Researcher: The target is a NifU N-terminal domain-containing protein from Candidatus Pelagibacteraceae, of a family involved in iron-sulfur cluster assembly. The binder is a 75-residue minibinder.

Target sequence: MNEKKIIQIASNTNYFGLKGSLPLKAKVKNKICGDEIEIETNKDLTEIRFETHSCIFTQASAAILSKNINIIRKYEITKILQIIKKKLEGEKVELPFKIKDLEFLIHKDHKTRKECIALPFNAVIRAIDD

Starting binder: SEADALLRIVREEGGATEDEYREAEPIVRRLHRLDADNLIRALGNIMRWLIRDDPENAVPLFIELAKQVLPEALQ

Predicted starting complex, target first:
Amino acid sequence: MNEKKIIQIASNTNYFGLKGSLPLKAKVKNKICGDEIEIETNKDLTEIRFETHSCIFTQASAAILSKNINIIRKYEITKILQIIKKKLEGEKVELPFKIKDLEFLIHKDHKTRKECIALPFNAVIRAIDD
Amino acid sequence: SEADALLRIVREEGGATEDEYREAEPIVRRLHRLDADNLIRALGNIMRWLIRDDPENAVPLFIELAKQVLPEALQ
């Protein structure tokens, strides 16, 4: 096991657990690996809570997104996700903000975890669009 | 309880030795009192992943993680 940092990030539970108190909800599943996440949030994206049954990469991604939503929400989530996927593929593109744990997670060494990492962002996008 | 469910994963699925279980149990119960069910469920996800990815080291790695999650003032 070489993913000690990812495990540490995944253990951040400040936003783990649905309370049923936020109006926008989504549940999405990664059809390739079977990971799934359920989120609740609000229209202004001031808070995200999540629950997941997933690998550590999905759980870490959800923890980072939830912790940093006040920074990330200033931008279009779909554009942020596109940059994330490009960075995982090894492209030299930059995010419009600096979040250290996110840069570690989306490093090209984690390319094979792209769909796991994307899943929480997909859930937020669905919750907003629906 | 969620603590009992996690401890069963550690013992039965993870194959913890008696010494490992004696080390893990008080940590898990303490974590459960600090953050009711949410932390325990999140740690359960991690433990199941560790069992699949590195079954020989899953329990020692889980114990190391659980100790790191406890607040310093408590341990």
């Amino acid at each position: 096991m070489n993913e000690k940092k990812i495990i540490q990030i995944a253990s951040n539970t400040n936003y783990f657990g649905l309370k049923g108190s936020l109006p926008l909800k989504a549940k999405v599943k990664n059809k390739i690996c079977g990971d799934e996440i359920e989120i609740e949030t609000n229209k202004d994206l001031t808070e995200i809570r999540f629950e997941t049954h997933s690998c550590i990469f999905t759980q870490a991604s959800a923890a980072i997104l939830s912790k940093n939503i006040n920074i990330i929400r200033k931008y279009e989530i779909t554009k942020i996700l596109q940059i994330i996927k490009k960075k995982l593929e090894g492209e030299k593109v930059e995010l419009p903000f600096k979040i250290k744990d996110l840069e570690f997670l989306i490093h090209k060494d984690h390319k094979t975890r792209k769909e796991c990492i994307a899943l929480p962002f997909n859930a937020v996008i669905r919750a907003i669009d629906d | 309880s969620e603590a009992d469910a996690l401890l069963r994963i550690v013992r039965e699925e993870g194959g913890a030795t008696e010494d490992e279980y004696r080390e893990a149990e008080p940590i898990v119960r303490r974590l459960h009192r600090l953050d009711a069910d949410n932390l325990i469920r999140a740690l359960g996800n991690i433990m199941r992943w560790l069992i699949r990815d590195d079954p020989e080291n899953a329990v020692p790695l889980f114990i190391e993680l659980a100790k790191q999650v406890l607040p310093e003032a408590l341990q």

What does the site look like?

Modeller: It spans the target's first helix, the following loop with Phe16, a strand from Glu51 to His53, and the stretch through Gln59. Binder helices 3 and 4 face it. All structures and binding effects here are computed predictions, not laboratory measurements. Each candidate is compared with its parent, the best design so far.

Researcher: Take binder alanine 42 to serine with aspartate 54 to methionine. Ala42 rests on target Thr13 and Phe16, its backbone hydrogen-bonding to Gln59, and Asp54 touches target Met1. Does the binder become less sticky?

Modeller: Yes, it is predicted to be less sticky. No reliable pose emerges. A hydroxyl may be unwelcome beside Phe16, but either replacement could be responsible.

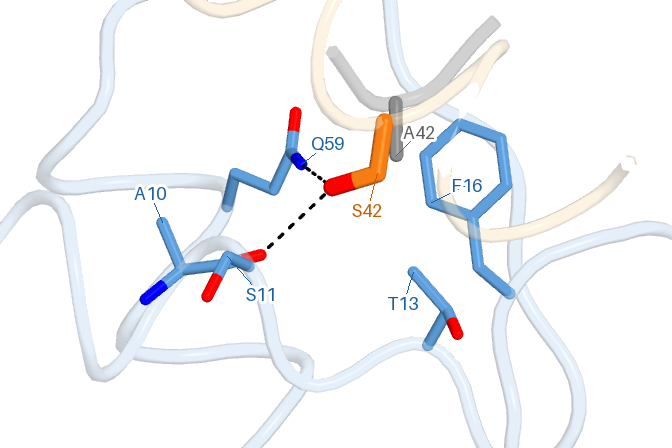
Alanine 42 to serine near target Thr13, Phe16 and Gln59, with the old side chain gray, the new one orange and target residues blue. Throughout, dashed lines are the polar contacts of just the one model drawn; the description keeps to bonds found in a majority of the models.

Researcher: What's the likely effect of arginine 41 to lysine with glutamate 72 to glutamine? Arg41 forms a salt bridge with target Glu51, while Glu72 has no lasting partner.

Modeller: Likely a gain in binding, so this becomes the parent. Lys41 keeps the bridge and also leans on target Phe16, while Gln72 stays unengaged. The added packing or the removal of a negative charge may help.

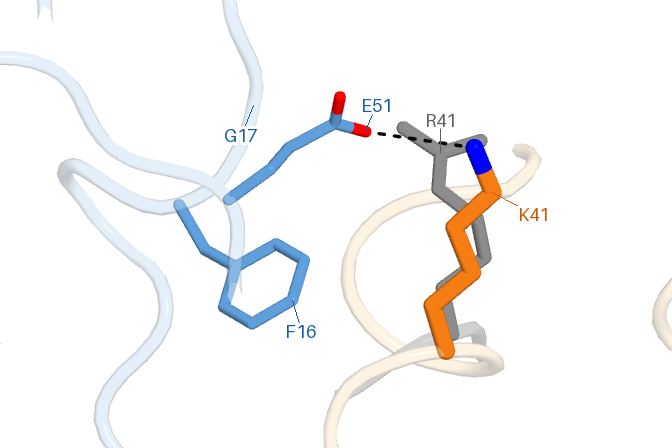
Arginine 41 to lysine, with target Phe16, Gly17 and Glu51.

Researcher: Does lysine 41 to threonine with asparagine 45 to serine gain or lose affinity? Lys41 has those two contacts, and Asn45 hydrogen-bonds to target Gln59 and the Thr52 backbone.

Modeller: It loses a great deal of predicted affinity. The binder has no dependable placement. Both new side chains may be too short to reach the target strand.

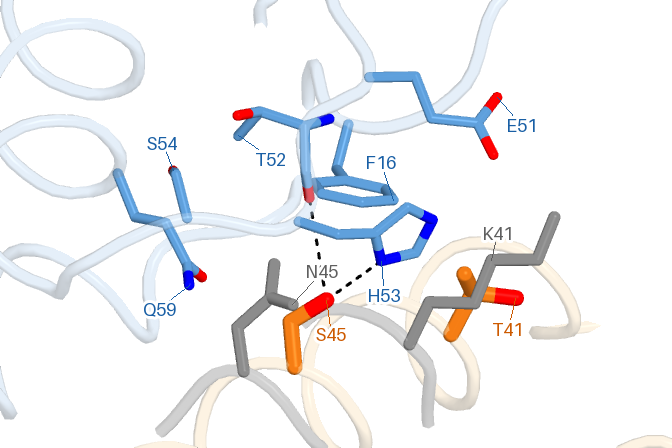
Lysine 41 to threonine and asparagine 45 to serine, with target Glu51, Thr52 and Gln59.

Researcher: If we introduce isoleucine 46 to leucine and leucine 61 to lysine, should we expect improvement? Ile46 lies against target Ala10 and Ser11, and Leu61 has no consistent contact in this parent.

Modeller: No, expect a steep decline. The pose is uncertain. Leucine's different branching may fit the target helix poorly, or lysine may disturb hydrophobic packing around binder helix 4.

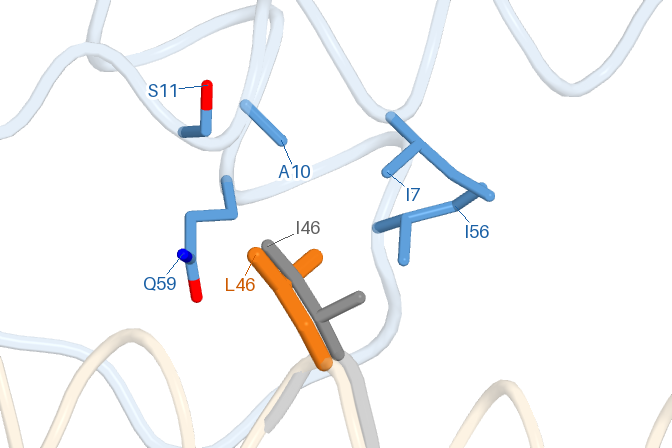
Isoleucine 46 to leucine, with target Ile7, Ala10 and Ser11.

Researcher: Suppose the parent acquires arginine 52 to lysine and valine 69 to alanine. The old residues just graze target Cys55 and Ser11, respectively. Which way does binding move?

Modeller: Downward, most likely. Neither shorter side chain stays in touch with the target, so even glancing contacts may count.

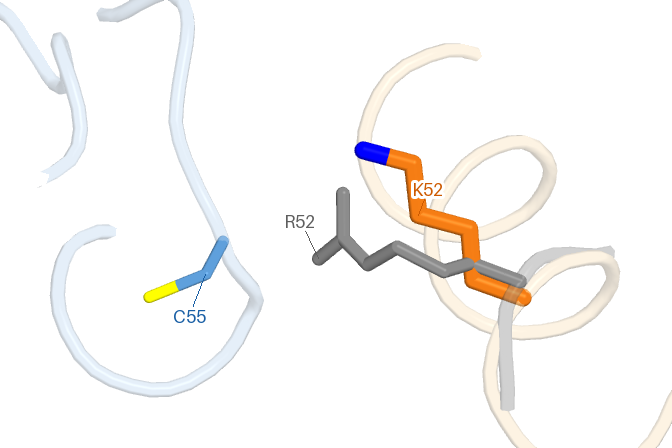
Arginine 52 to lysine, with target Cys55.

Researcher: Does alanine 42 to isoleucine make the binder less sticky? Here Ala42 meets target Phe16 and bonds to Gln59 through its backbone.

Modeller: Yes, far less sticky in the prediction. No trustworthy complex forms. A bulky, branched side chain probably cannot fit where helix 3 approaches the target so closely.

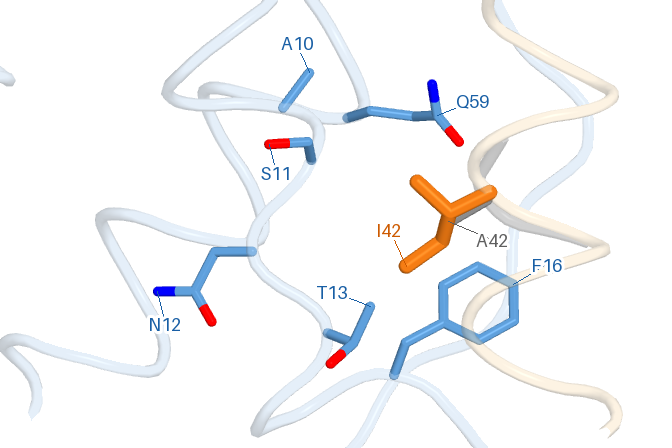
Alanine 42 to isoleucine, with target Thr13, Phe16 and Gln59.

Researcher: What's the likely effect of asparagine 38 to isoleucine with asparagine 45 to leucine? Asn38 touches target Phe16 and bonds to its backbone, while Asn45 bonds to target Thr52 and Gln59.

Modeller: Likely a large loss in binding. The pose is unresolved, but neither new side chain can hydrogen-bond, which may leave polar target groups covered and without partners.

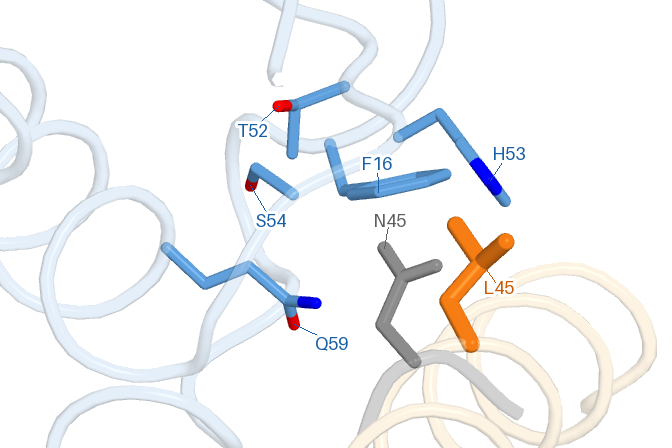
Asparagine 45 to leucine, with target Thr52, Ser54 and Gln59.

Researcher: Does arginine 48 to proline with leucine 65 to proline gain or lose affinity? Arg48 brushes target His53, and Leu65 sits against target Ile7.

Modeller: It loses predicted affinity. Pro65 still meets Ile7, Pro48 has no regular partner, and the binder shifts. Some new packing appears, but binder Asn45 loses target Gln59 and binder Ile46 leaves target Ala10. Proline lacks the backbone hydrogen a helix needs, so distortion is plausible.

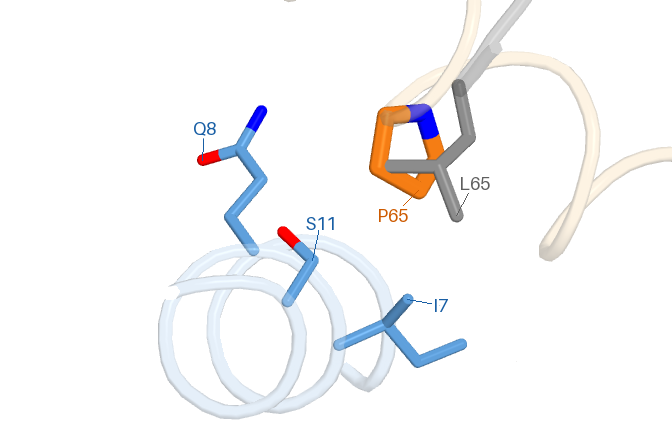
Leucine 65 to proline, with target Ile7, Gln8 and Ser11.

Researcher: Should we expect improvement from leucine 65 to serine, replacing that same neighbor of target Ile7?

Modeller: Yes, a large improvement is expected, and this candidate becomes the parent. Ser65 hydrogen-bonds to target Ser11. Binder Asn45 gains a bond to the target's Ser54 backbone, and binder Arg48 one to His53, though Asn38 loses its bond and Ile46 its Ser11 contact. A small polar side chain may let both helices settle better.

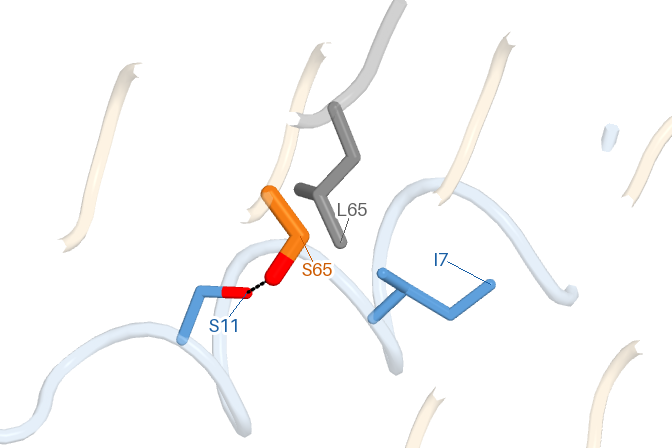
Leucine 65 to serine, with target Ile7 and Ser11.

Researcher: Suppose the parent acquires lysine 41 to phenylalanine and asparagine 45 to glutamine. Lys41 now only rests on target Phe16, while Asn45 engages target Thr52, His53, Ser54 and Gln59. Which way does binding move?

Modeller: Sharply downward, most likely. There is no convincing pose to inspect, though the larger side chains may crowd the strand.

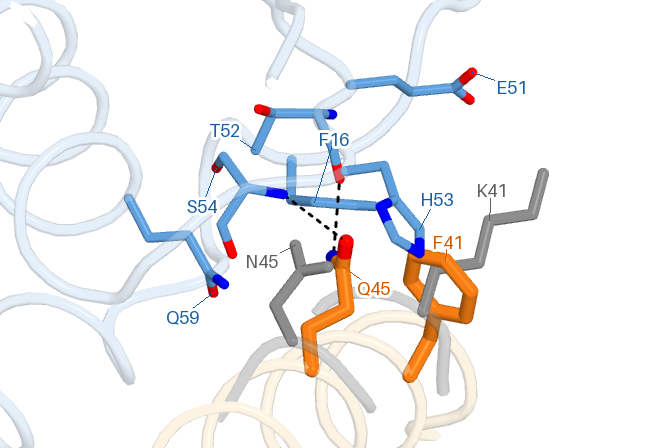
Lysine 41 to phenylalanine and asparagine 45 to glutamine, with target Phe16, Glu51 and Thr52.

Researcher: With asparagine 45 to glutamine alone, starting from those same contacts, is the binder less sticky?

Modeller: Yes, it is modelled as much less sticky. Gln45 keeps the hydrogen bonds, but its neighbors suffer: Lys41, Ala42 and Arg48 lose their contacts with target Phe16, Gln59 and His53, respectively. The extra methylene may nudge helix 3 away.

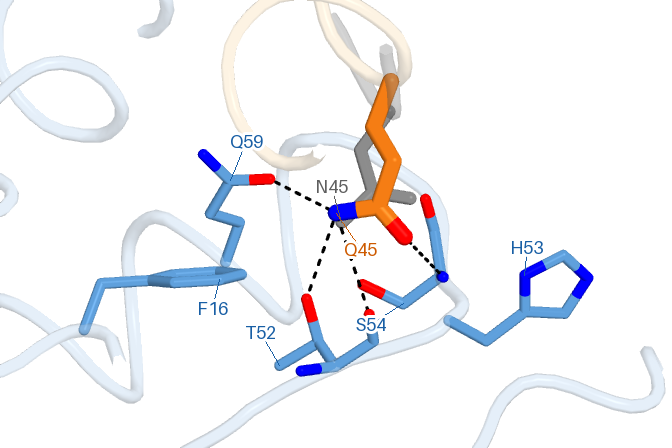
Asparagine 45 to glutamine, with target Thr52, His53, Ser54 and Gln59.

Researcher: What's the likely effect of glutamate 64 to lysine? Glu64 makes a salt bridge with target Lys4.

Modeller: Likely no real change, so the parent stays. The bridge disappears and Lys64 finds no stable partner. That charge pair may contribute little, as often happens when water competes.

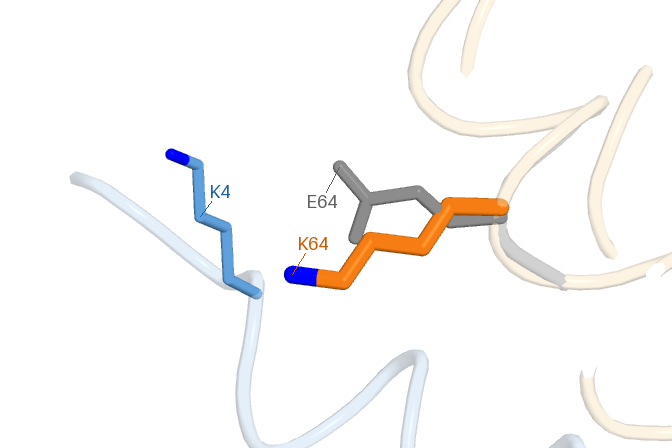
Glutamate 64 to lysine, with target Lys4.

Researcher: Does asparagine 38 to alanine with lysine 41 to arginine gain or lose affinity? Asn38 currently touches target Gly17, and Lys41 target Phe16.

Modeller: It gains predicted affinity and becomes the parent. Arg41 restores the bridge to target Glu51, Ala38 only skims the surface, and binder Gln72 gains a bond to the target's Asn14 backbone. Since lysine was part of an earlier gain, the preference may depend on context, with alanine perhaps making room for arginine.

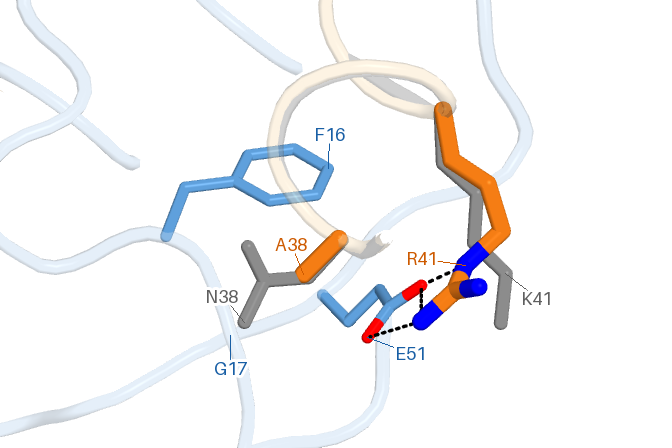
Asparagine 38 to alanine and lysine 41 to arginine, with target Phe16, Gly17 and Glu51.

Researcher: Should we expect improvement from arginine 48 to leucine with valine 69 to glutamine? Arg48 now lightly touches target His53, and Val69 rests on target Ser11.

Modeller: No, expect a large decline. Gln69 adds a bond to the Ser11 backbone, but binder Gln68 and Gln72 lose contacts with that serine. Leu48 is disengaged, binder Asn45 loses target Ser54, and binder Asp54 nears the like-charged target Glu3. The new bond seems not to repay the disruption.

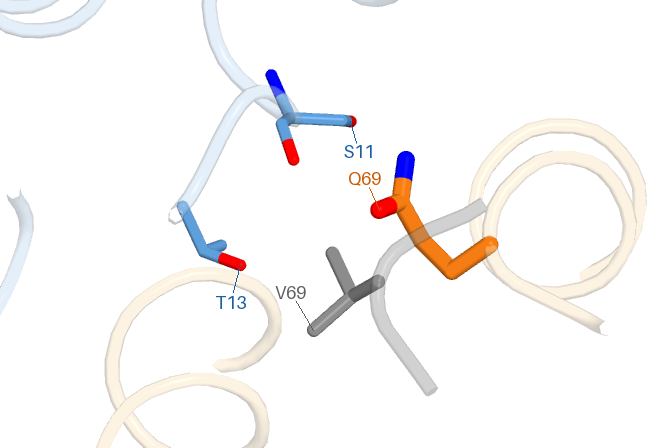
Valine 69 to glutamine, with target Ser11 and Thr13.

Researcher: Suppose the parent acquires alanine 38 to histidine and leucine 74 to glutamate. Ala38 skims target Phe16, Gly17 and Glu51, and Leu74 has no persistent contact. Which way does binding move?

Modeller: Probably nowhere; the prediction stays flat and the parent is kept. His38 lies against Phe16 and Gly17, while Glu74 remains free. Extra packing there appears to add little.

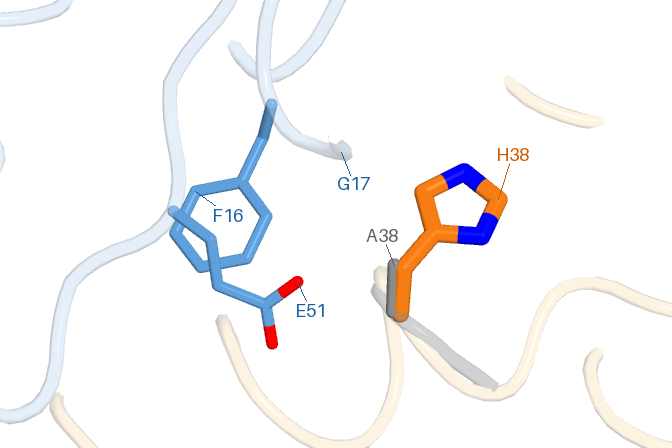
Alanine 38 to histidine, with target Phe16, Gly17 and Glu51.

Researcher: With arginine 41 to tyrosine and valine 69 to glutamate, is the binder less sticky? Arg41 pairs with target Glu51, and Val69 meets target Ser11.

Modeller: Yes, it is predicted to be far less sticky. No pose is reliable. Tyrosine cannot form the salt bridge, and glutamate may be costly to bury against Ser11, so either could contribute.

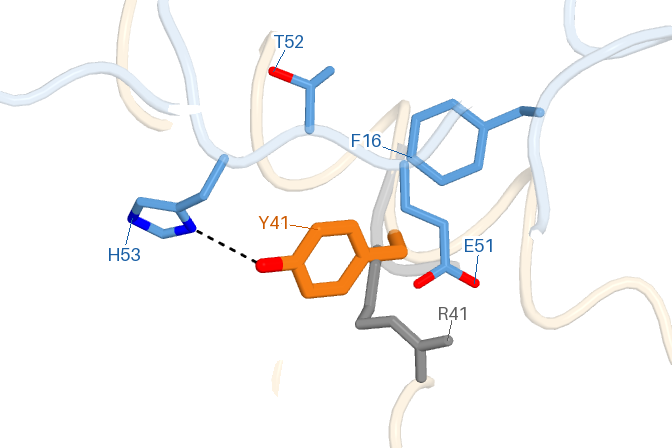
Arginine 41 to tyrosine, with target Phe16, Glu51 and His53.

Researcher: Which design is best overall?

Modeller: The one carrying asparagine 38 to alanine, leucine 65 to serine and glutamate 72 to glutamine, with arginine back at position 41. Its modelled interface is confident, and it is predicted to bind far better than the start.

Final binder: SEADALLRIVREEGGATEDEYREAEPIVRRLHRLDADALIRALGNIMRWLIRDDPENAVPLFIESAKQVLPQALQ

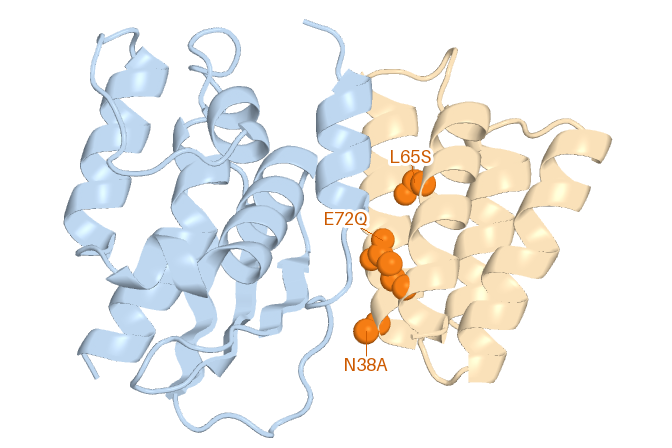
The final complex, with the target pale blue, the binder pale orange and side chains that differ from the start as orange spheres.

Researcher: What does this target want from a binder?

Modeller: On helix 3, the predictions favor a tiny Ala42 beside target Phe16, Asn45 bonding to target Thr52, Ser54 and Gln59, and a positive residue at 41 near target Glu51. Position 38 accepts alanine or histidine. Hydrophobic Leu39, Ile46, Trp49 and Leu50 supply packing, though none is changed alone.

On helix 4, they favor a small polar Ser65 and a compact Val69 at target Ser11, with Gln68 and Gln72 hydrogen-bonding along the target's first helix and loop. The salt bridge from binder Glu64 looks dispensable.

They most clearly disfavor bulk at 42 and extra length at 45. Helical prolines, uncharged residues at 41 and replacements of Val69 also look unfavorable, though that evidence comes only from paired changes.